The target is the chitin-binding R&R domain of larval cuticle protein 1 from Helicoverpa armigera: EGSYQFGFETADGISRSETGDVKEALDEENKPHKVVVVRGSYSYTDKEGNPETVNYFADETGYHAEGSSIPKPA

The starting design is an 89-residue minibinder: SPVEIARRIGPIVDKYGEIIAEYIEKRDFENAARAAAEHILETLRVFEVYDQPVIASLTATRDGVIVDYRITPILRKDGSHEFTVERLN

Here is the predicted structure of the unmutated complex.
């Protein structure tokens, strides 16, 4: 029902963009509870001058991030 | 390092996503914007962005009502911070 979006960028080129969506779900006991699903990205330049972008989401199972510099589980 | 940054960002996303969402569900949009400001400040801490004003925006929607905020956080090198939130509509 509710949602948000925010974003910003610094003069140094650090940026974030994020959305959150509030949903109502039922737990295993059929009791209502609120769930927020968050999605977003952040970007920055590392000390060697390499641009980095990380995409992420977060839900009931936790925070999940992907990017070329983020190792995948083995 | 990218792994260290991700490790620090993840808990911040989890924490503030819930806080912002809780305020939006109460239709307390001003405090939702303040929570977003705190979220941004923690991000600035991770990237060590000090003494630089940042202009950010928040759009919150609840039951067809759309509220826009301008958020102006700044993190100081001594660890203190300031921010303002300004409703645009």
């Amino acid at each position: 029902e509710g949602s948000y979006q925010f974003g910003f960028e610094t003069a140094d080129g650090i940026s974030r963009s994020e959305t959150g969506d509030v949903k109502e779900a039922l737990d295993e006991e059929n009791k209502p509870h609120k769930v927020v699903v968050v999605r977003g990205s952040y970007s920055y330049t590392d000390k060697e001058g390499n641009p980095e972008t990380v995409n992420y989401f977060a839900d009931e199972t936790g925070y999940h991030a992907e990017g070329s510099s983020i190792p995948k589980p083995a | 390092s990218p792994v260290e940054i991700a490790r620090r960002i993840g808990p911040i996303v989890d924490k503030y996503g819930e806080i912002i969402a809780e305020y939006i569900e109460k239709r307390d949009f001003e405090n939702a914007a303040r929570a977003a400001a705190e979220h941004i400040l923690e991000t600035l801490r991770v990237f060590e962005v000090y003494d630089q004003p940042v202009i950010a925006s928040l759009t919150a929607t609840r039951d067809g009502v759309i509220v826009d905020y301008r958020i102006t956080p700044i993190l100081r090198k001594d660890g203190s911070h300031e921010f303002t939130v300004e409703r645009l509509n």

Two binder helices lie across the target's aromatic-rich sheet, while a binder strand pairs with the backbone of target Ser3, Gln5 and Gly7. All structures and binding effects here are computed, so experiments might show otherwise. Each mutant is made from the working design, the best so far.

## Mutant 1

Binder Phe47 touches target Ile14, Tyr42 and Tyr44. Is Phe47Leu, with Ser57Thr in the strand and Asp63Gly in a loop, a gain or a loss for binding?

Prediction: Seemingly neither, so the starting design stays. Leucine reaches only target Tyr44, while threonine preserves the strand pairing.

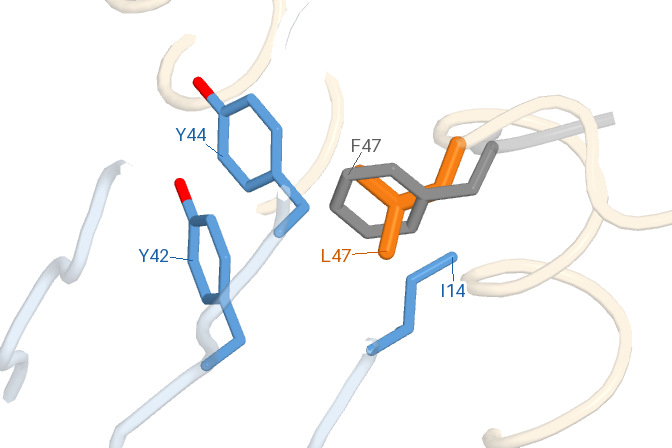
Phe47Leu (old side chain gray, new orange) beside target Ile14, Tyr42 and Tyr44 (blue). Dashes in these pictures mark polar contacts in a single prediction; a bond that most other predictions lack is treated as absent in the text.

## Mutant 2

In helix 1, binder Ala21 rests on target Val36. Does Ala21Met, with Phe47Met and Thr61His, improve binding?

Prediction: No, it is on a par. Binder Met21 reaches further, but its neighbours lose contact with target Gly2 and Val22, perhaps cancelling any benefit.

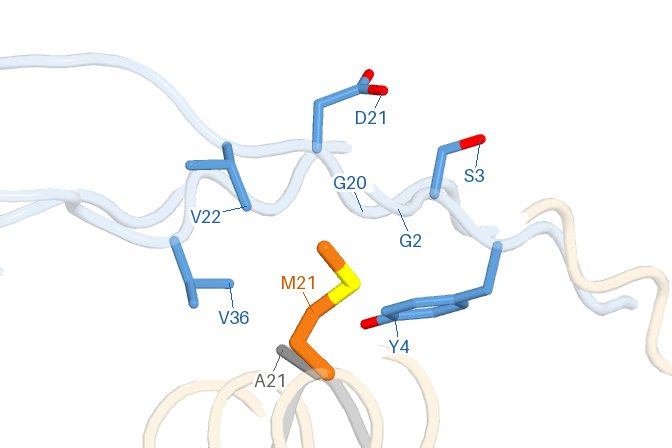
Ala21Met beside target Tyr4, Val22 and Val36.

## Mutant 3

Binder Asp14 and Ala60 only graze the target, and Thr61 pairs with target Ser3. How do Asp14Lys, Ala60Leu and Thr61Val change affinity?

Prediction: They probably raise it, and all three enter the working design. Leucine meets target Tyr4, and binder Asp63 gains backbone pairing with target Glu1. Covering the ring and extending the pairing may help, though no substitution is isolated.

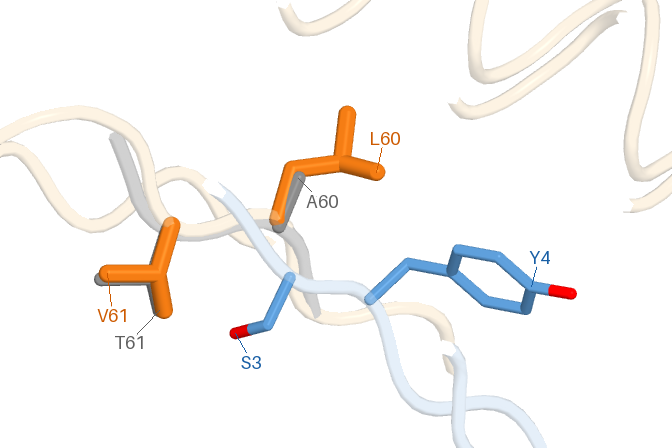
Thr61Val and Ala60Leu beside target Ser3 and Tyr4.

## Mutant 4

In the strand, binder Leu58 lies against target Phe6. Would Leu58Ala with Phe47Leu make a stronger or weaker candidate?

Prediction: Weaker, it seems. Alanine scarcely reaches that ring, and leucine loses target Ile14 and Tyr42. Since Mutant 1 tolerates Phe47Leu, suspicion falls on the hydrophobic contact lost at binder position 58.

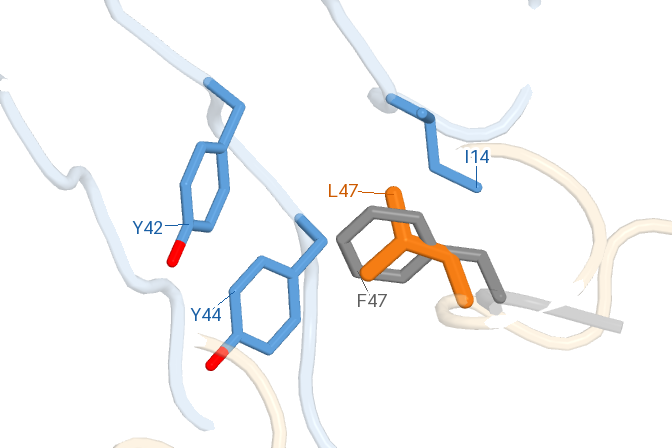
Phe47Leu beside target Ile14, Tyr42 and Tyr44.

## Mutant 5

Binder Gly17, in helix 1, skims target Tyr4, Val36 and Val38. Do Gly17Asp, Phe47Ile and Val61Gln leave affinity intact?

Prediction: No, it drops. Aspartate hydrogen-bonds to target Tyr4 but puts charge against both valines and near target Glu18, plausibly a poor trade. Isoleucine also loses target Tyr42 and Tyr44.

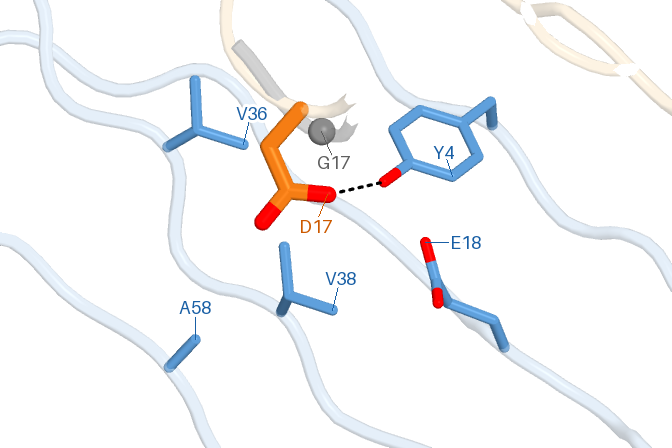
Gly17Asp beside target Tyr4, Glu18, Val36 and Val38.

## Mutant 6

Binder Glu25, in helix 1, touches target Val22 and Lys34. Should Glu25Met bind worse than the working design?

Prediction: Yes, slightly. Methionine keeps target Val22 but trades Lys34 for Glu24, suggesting a small benefit from negative charge near the lysine.

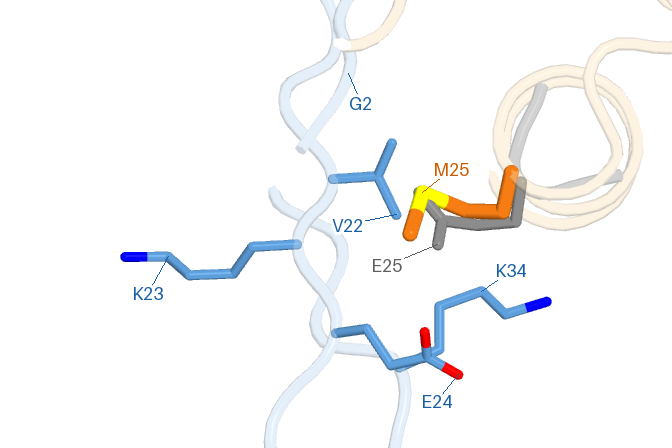
Glu25Met beside target Val22, Glu24 and Lys34.

## Mutant 7

Binder Val3 touches target Pro71, and binder Ser57 pairs with target Gly7. Are Val3Ala, Phe47Leu and Ser57Asn together a gain or a loss?

Prediction: Seemingly a loss. Both contacts survive, but leucine misses target Tyr42 and Tyr44, which may loosen helix 2.

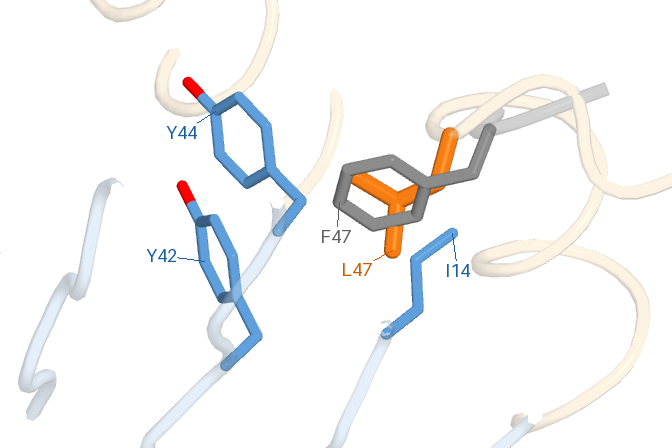
Phe47Leu beside target Ile14, Tyr42 and Tyr44.

## Mutant 8

Binder His39, in helix 2, touches target Phe6 and hydrogen-bonds to target Arg16; binder Glu22 makes no lasting contact. Do Glu22Asp and His39Asn improve binding?

Prediction: Yes, and both are carried forward. Asparagine keeps the ring contact and hydrogen bond, while binder Leu44 reaches target Phe8. A smaller polar group may fit better, though the pair cannot be separated.

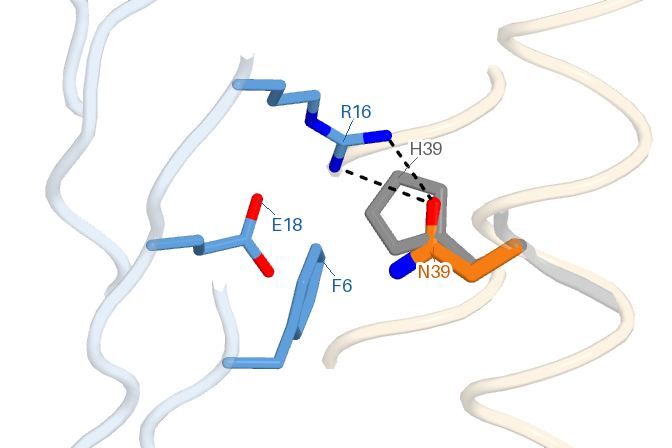
His39Asn beside target Phe6, Arg16 and Glu18.

## Mutant 9

Binder Ile40, in helix 2, sits against target Phe6 and Phe8. How does Ile40Ala, with Lys14Asp and Asp63Gly, change affinity?

Prediction: It probably lowers it. Alanine touches both rings but presumably fills less space. Binder position 14 also loses target Tyr63, so the cause may be shared.

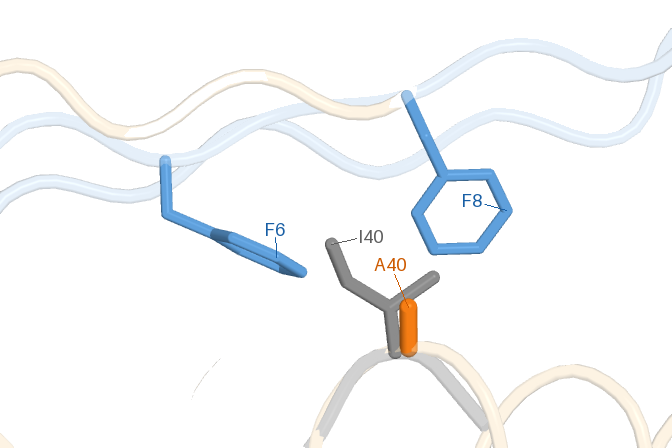
Ile40Ala beside target Phe6 and Phe8.

## Mutant 10

Binder Val13 nestles among target Val38, Tyr56 and Tyr63, while the binder's loop residue Gln52 hydrogen-bonds to target Ala11 and Asp12. Would Val13Ile with Gln52Thr bind more strongly or more weakly?

Prediction: More weakly, it seems. Isoleucine loses target Val38, perhaps through poorer fit, and threonine makes neither hydrogen bond.

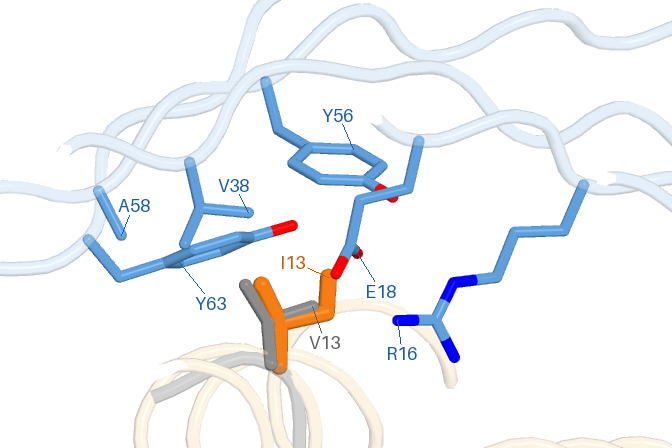
Val13Ile beside target Val38, Tyr56 and Tyr63.

## Mutant 11

Early in helix 1, binder Ala6 brushes target Tyr42, Tyr63 and Ile70. Does Ala6Asn leave affinity unchanged?

Prediction: No, it rises slightly, and the substitution is kept. Asparagine settles against target Tyr63 and Ile70, and its hydrogen bond to that tyrosine may supply the edge.

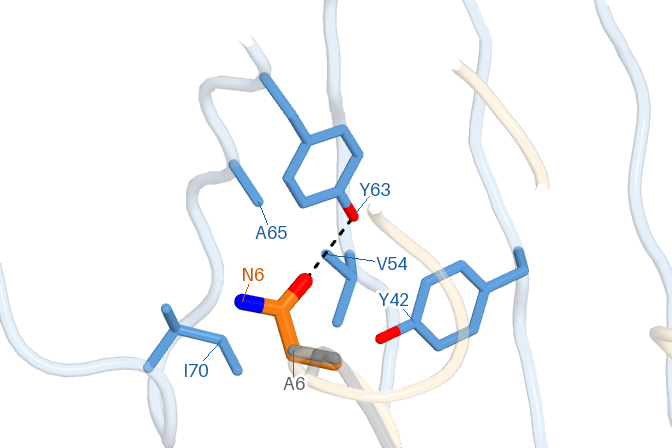
Ala6Asn beside target Tyr42, Tyr63 and Ile70.

## Mutant 12

Binder Val3 touches target Pro71, and binder Asn39 hydrogen-bonds to target Arg16. Should Val3Ser with Asn39Phe bind worse?

Prediction: Yes, far worse. Phenylalanine loses the hydrogen bond and sets a bulky nonpolar ring against charged target Arg16 and Glu18, a likely mismatch. Serine also nearly loses the proline.

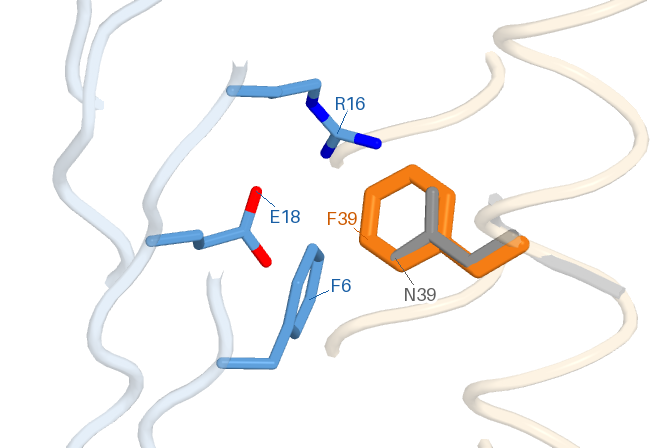
Asn39Phe beside target Phe6, Arg16 and Glu18.

## Mutant 13

Binder Pro2 touches target Ser69, while binder Asn6 and Gln52 make hydrogen bonds across the interface. Are Pro2Ala, Asn6Ala and Gln52Thr a gain or a loss?

Prediction: Seemingly a wash. The serine contact remains, but those hydrogen bonds vanish, suggesting they contribute little.

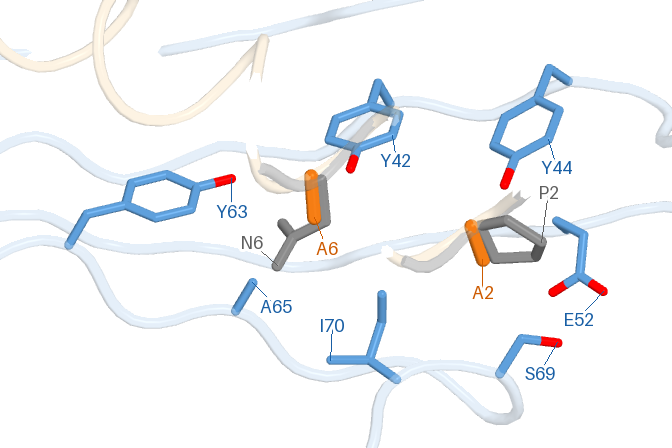
Asn6Ala and Pro2Ala beside target Tyr63, Ser69 and Ile70.

## Mutant 14

Binder Val13 and Phe47 rest on the target's sheet, and binder Asp63 pairs with target Glu1. Do Val13Ile, Phe47Leu and Asp63Gly improve binding?

Prediction: No, it declines slightly. The new residues lose target Val38, Tyr42 and Glu1 respectively. A salt bridge from binder Glu25 to target Lys34 may partly compensate.

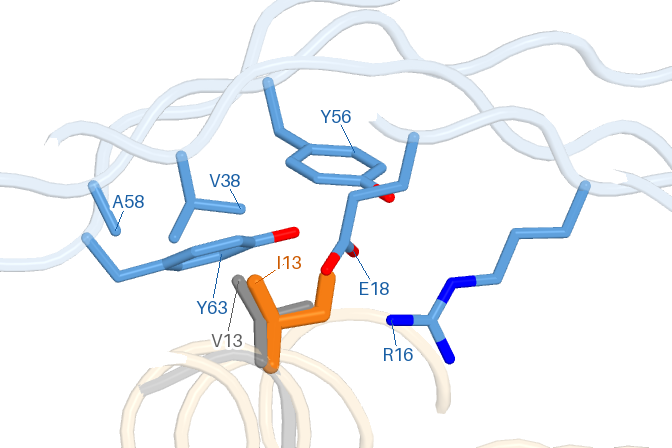
Val13Ile beside target Val38, Tyr56 and Tyr63.

## Mutant 15

Binder Asn6 hydrogen-bonds to target Tyr63. How does Asn6Ile change affinity?

Prediction: It probably lowers it. Isoleucine touches target Val54, Ala65 and Ile70, while binder Val3 loses target Pro71. Alanine also lacks the hydrogen bond yet is tolerated, so branched bulk is the likelier problem.

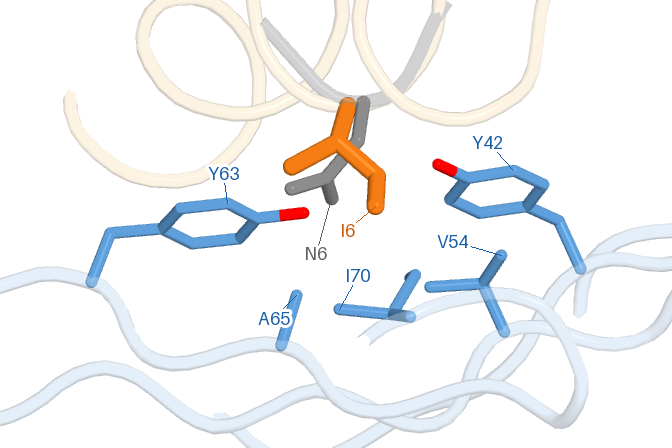
Asn6Ile beside target Val54, Tyr63, Ala65 and Ile70.

## Mutant 16

Binder Pro2 and Asn6 touch the target loop at Ser69 and Ile70. Would Pro2Ala with Asn6Ala make a stronger or weaker candidate?

Prediction: Neither; it seems equivalent. Binder Ala2 keeps its contact, while Ala6 hardly reaches the target. Mutant 13 differs only by Gln52Thr and fares alike, so that glutamine appears dispensable.

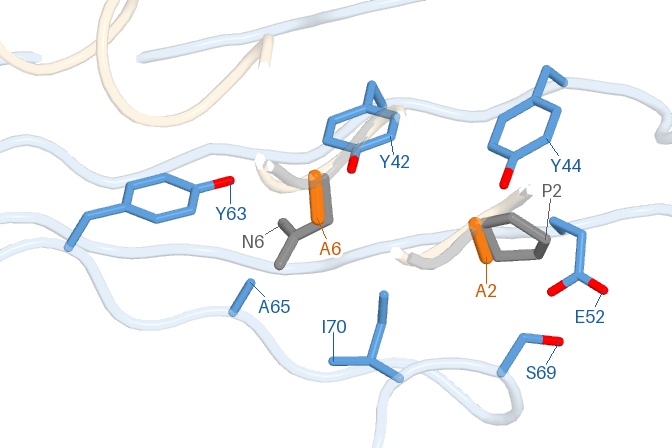
Asn6Ala and Pro2Ala beside target Tyr63, Ser69 and Ile70.

## Mutant 17

Binder Ile12 grazes target Arg16, and binder Ile24 touches target Tyr4. Do Ile12Glu, Ile24Met and Phe47Met leave affinity intact?

Prediction: No, it drops. Glutamate finds no steady partner, and both methionines keep their predecessors' contacts. The contacts do not clearly explain this loss.

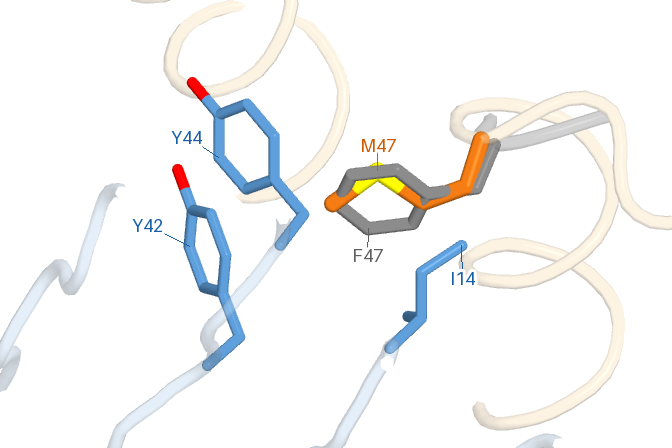
Phe47Met beside target Ile14, Tyr42 and Tyr44.

## Mutant 18

Binder Ser57 pairs with target Gly7. Should Ser57Asn bind worse?

Prediction: No, about the same. The hydrogen bond persists between backbones, which probably explains the tolerance.

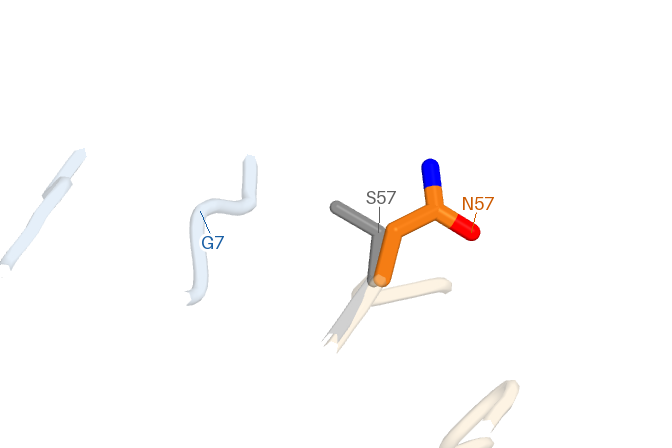
Ser57Asn beside target Gly7.

## Mutant 19

Binder Arg45, in helix 2, has no steady target partner, and binder Val61 pairs with target Ser3. Is Arg45Ala with Val61Thr a gain or a loss?

Prediction: Seemingly neither. Threonine adds hydrogen bonds to that serine, but they may merely replace bonds to water.

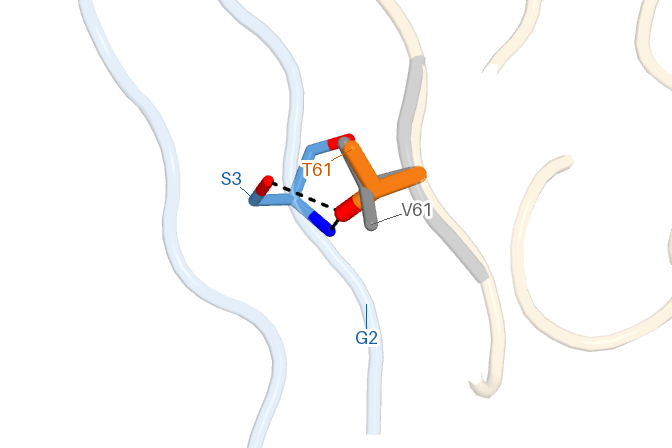
Val61Thr beside target Gly2 and Ser3.

## What the target wants

The best design overall is Mutant 11: SPVEINRRIGPIVKKYGEIIADYIEKRDFENAARAAAENILETLRVFEVYDQPVIASLTLVRDGVIVDYRITPILRKDGSHEFTVERLN

It carries Ala6Asn, Asp14Lys, Glu22Asp, His39Asn, Ala60Leu and Thr61Val. It is predicted to bind far better than the start, with a confidently modelled interface.

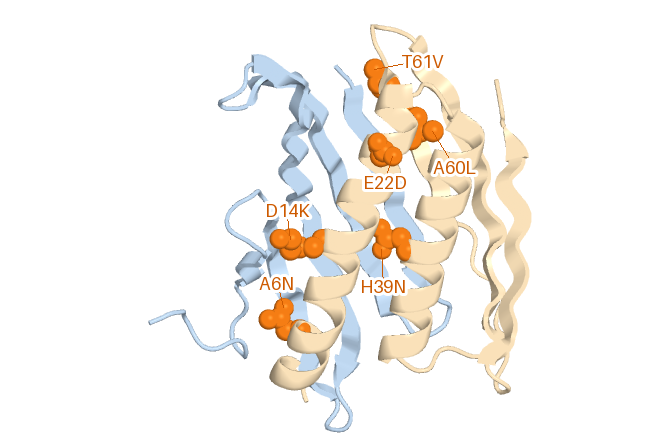
The final complex, with the target pale blue, the binder pale orange and substituted side chains as orange spheres.

The predictions favor close-fitting hydrophobic cover for the target's aromatic sheet. Binder Ile40 and Leu58 cover target Phe6, binder Leu60 meets target Tyr4, and binder Val13 fits among target Val38, Tyr56 and Tyr63. Phenylalanine at binder position 47 spans target Ile14, Tyr42 and Tyr44, although leucine and methionine are sometimes tolerated. These preferences are inferred from combined substitutions.

At polar sites, the predictions favor asparagine at binder position 39 against target Arg16 and, more mildly, binder Asn6 by target Tyr63 and binder Glu25 near target Lys34. Binder positions 57, 59 and 61 hold the target's edge strand through their backbones, and 57 and 61 accept several side chains.

They disfavor mutants that shrink binder positions 40 or 58, put isoleucine at 6 or 13, place phenylalanine at 39, or bring a negative charge at 17 close to target Glu18.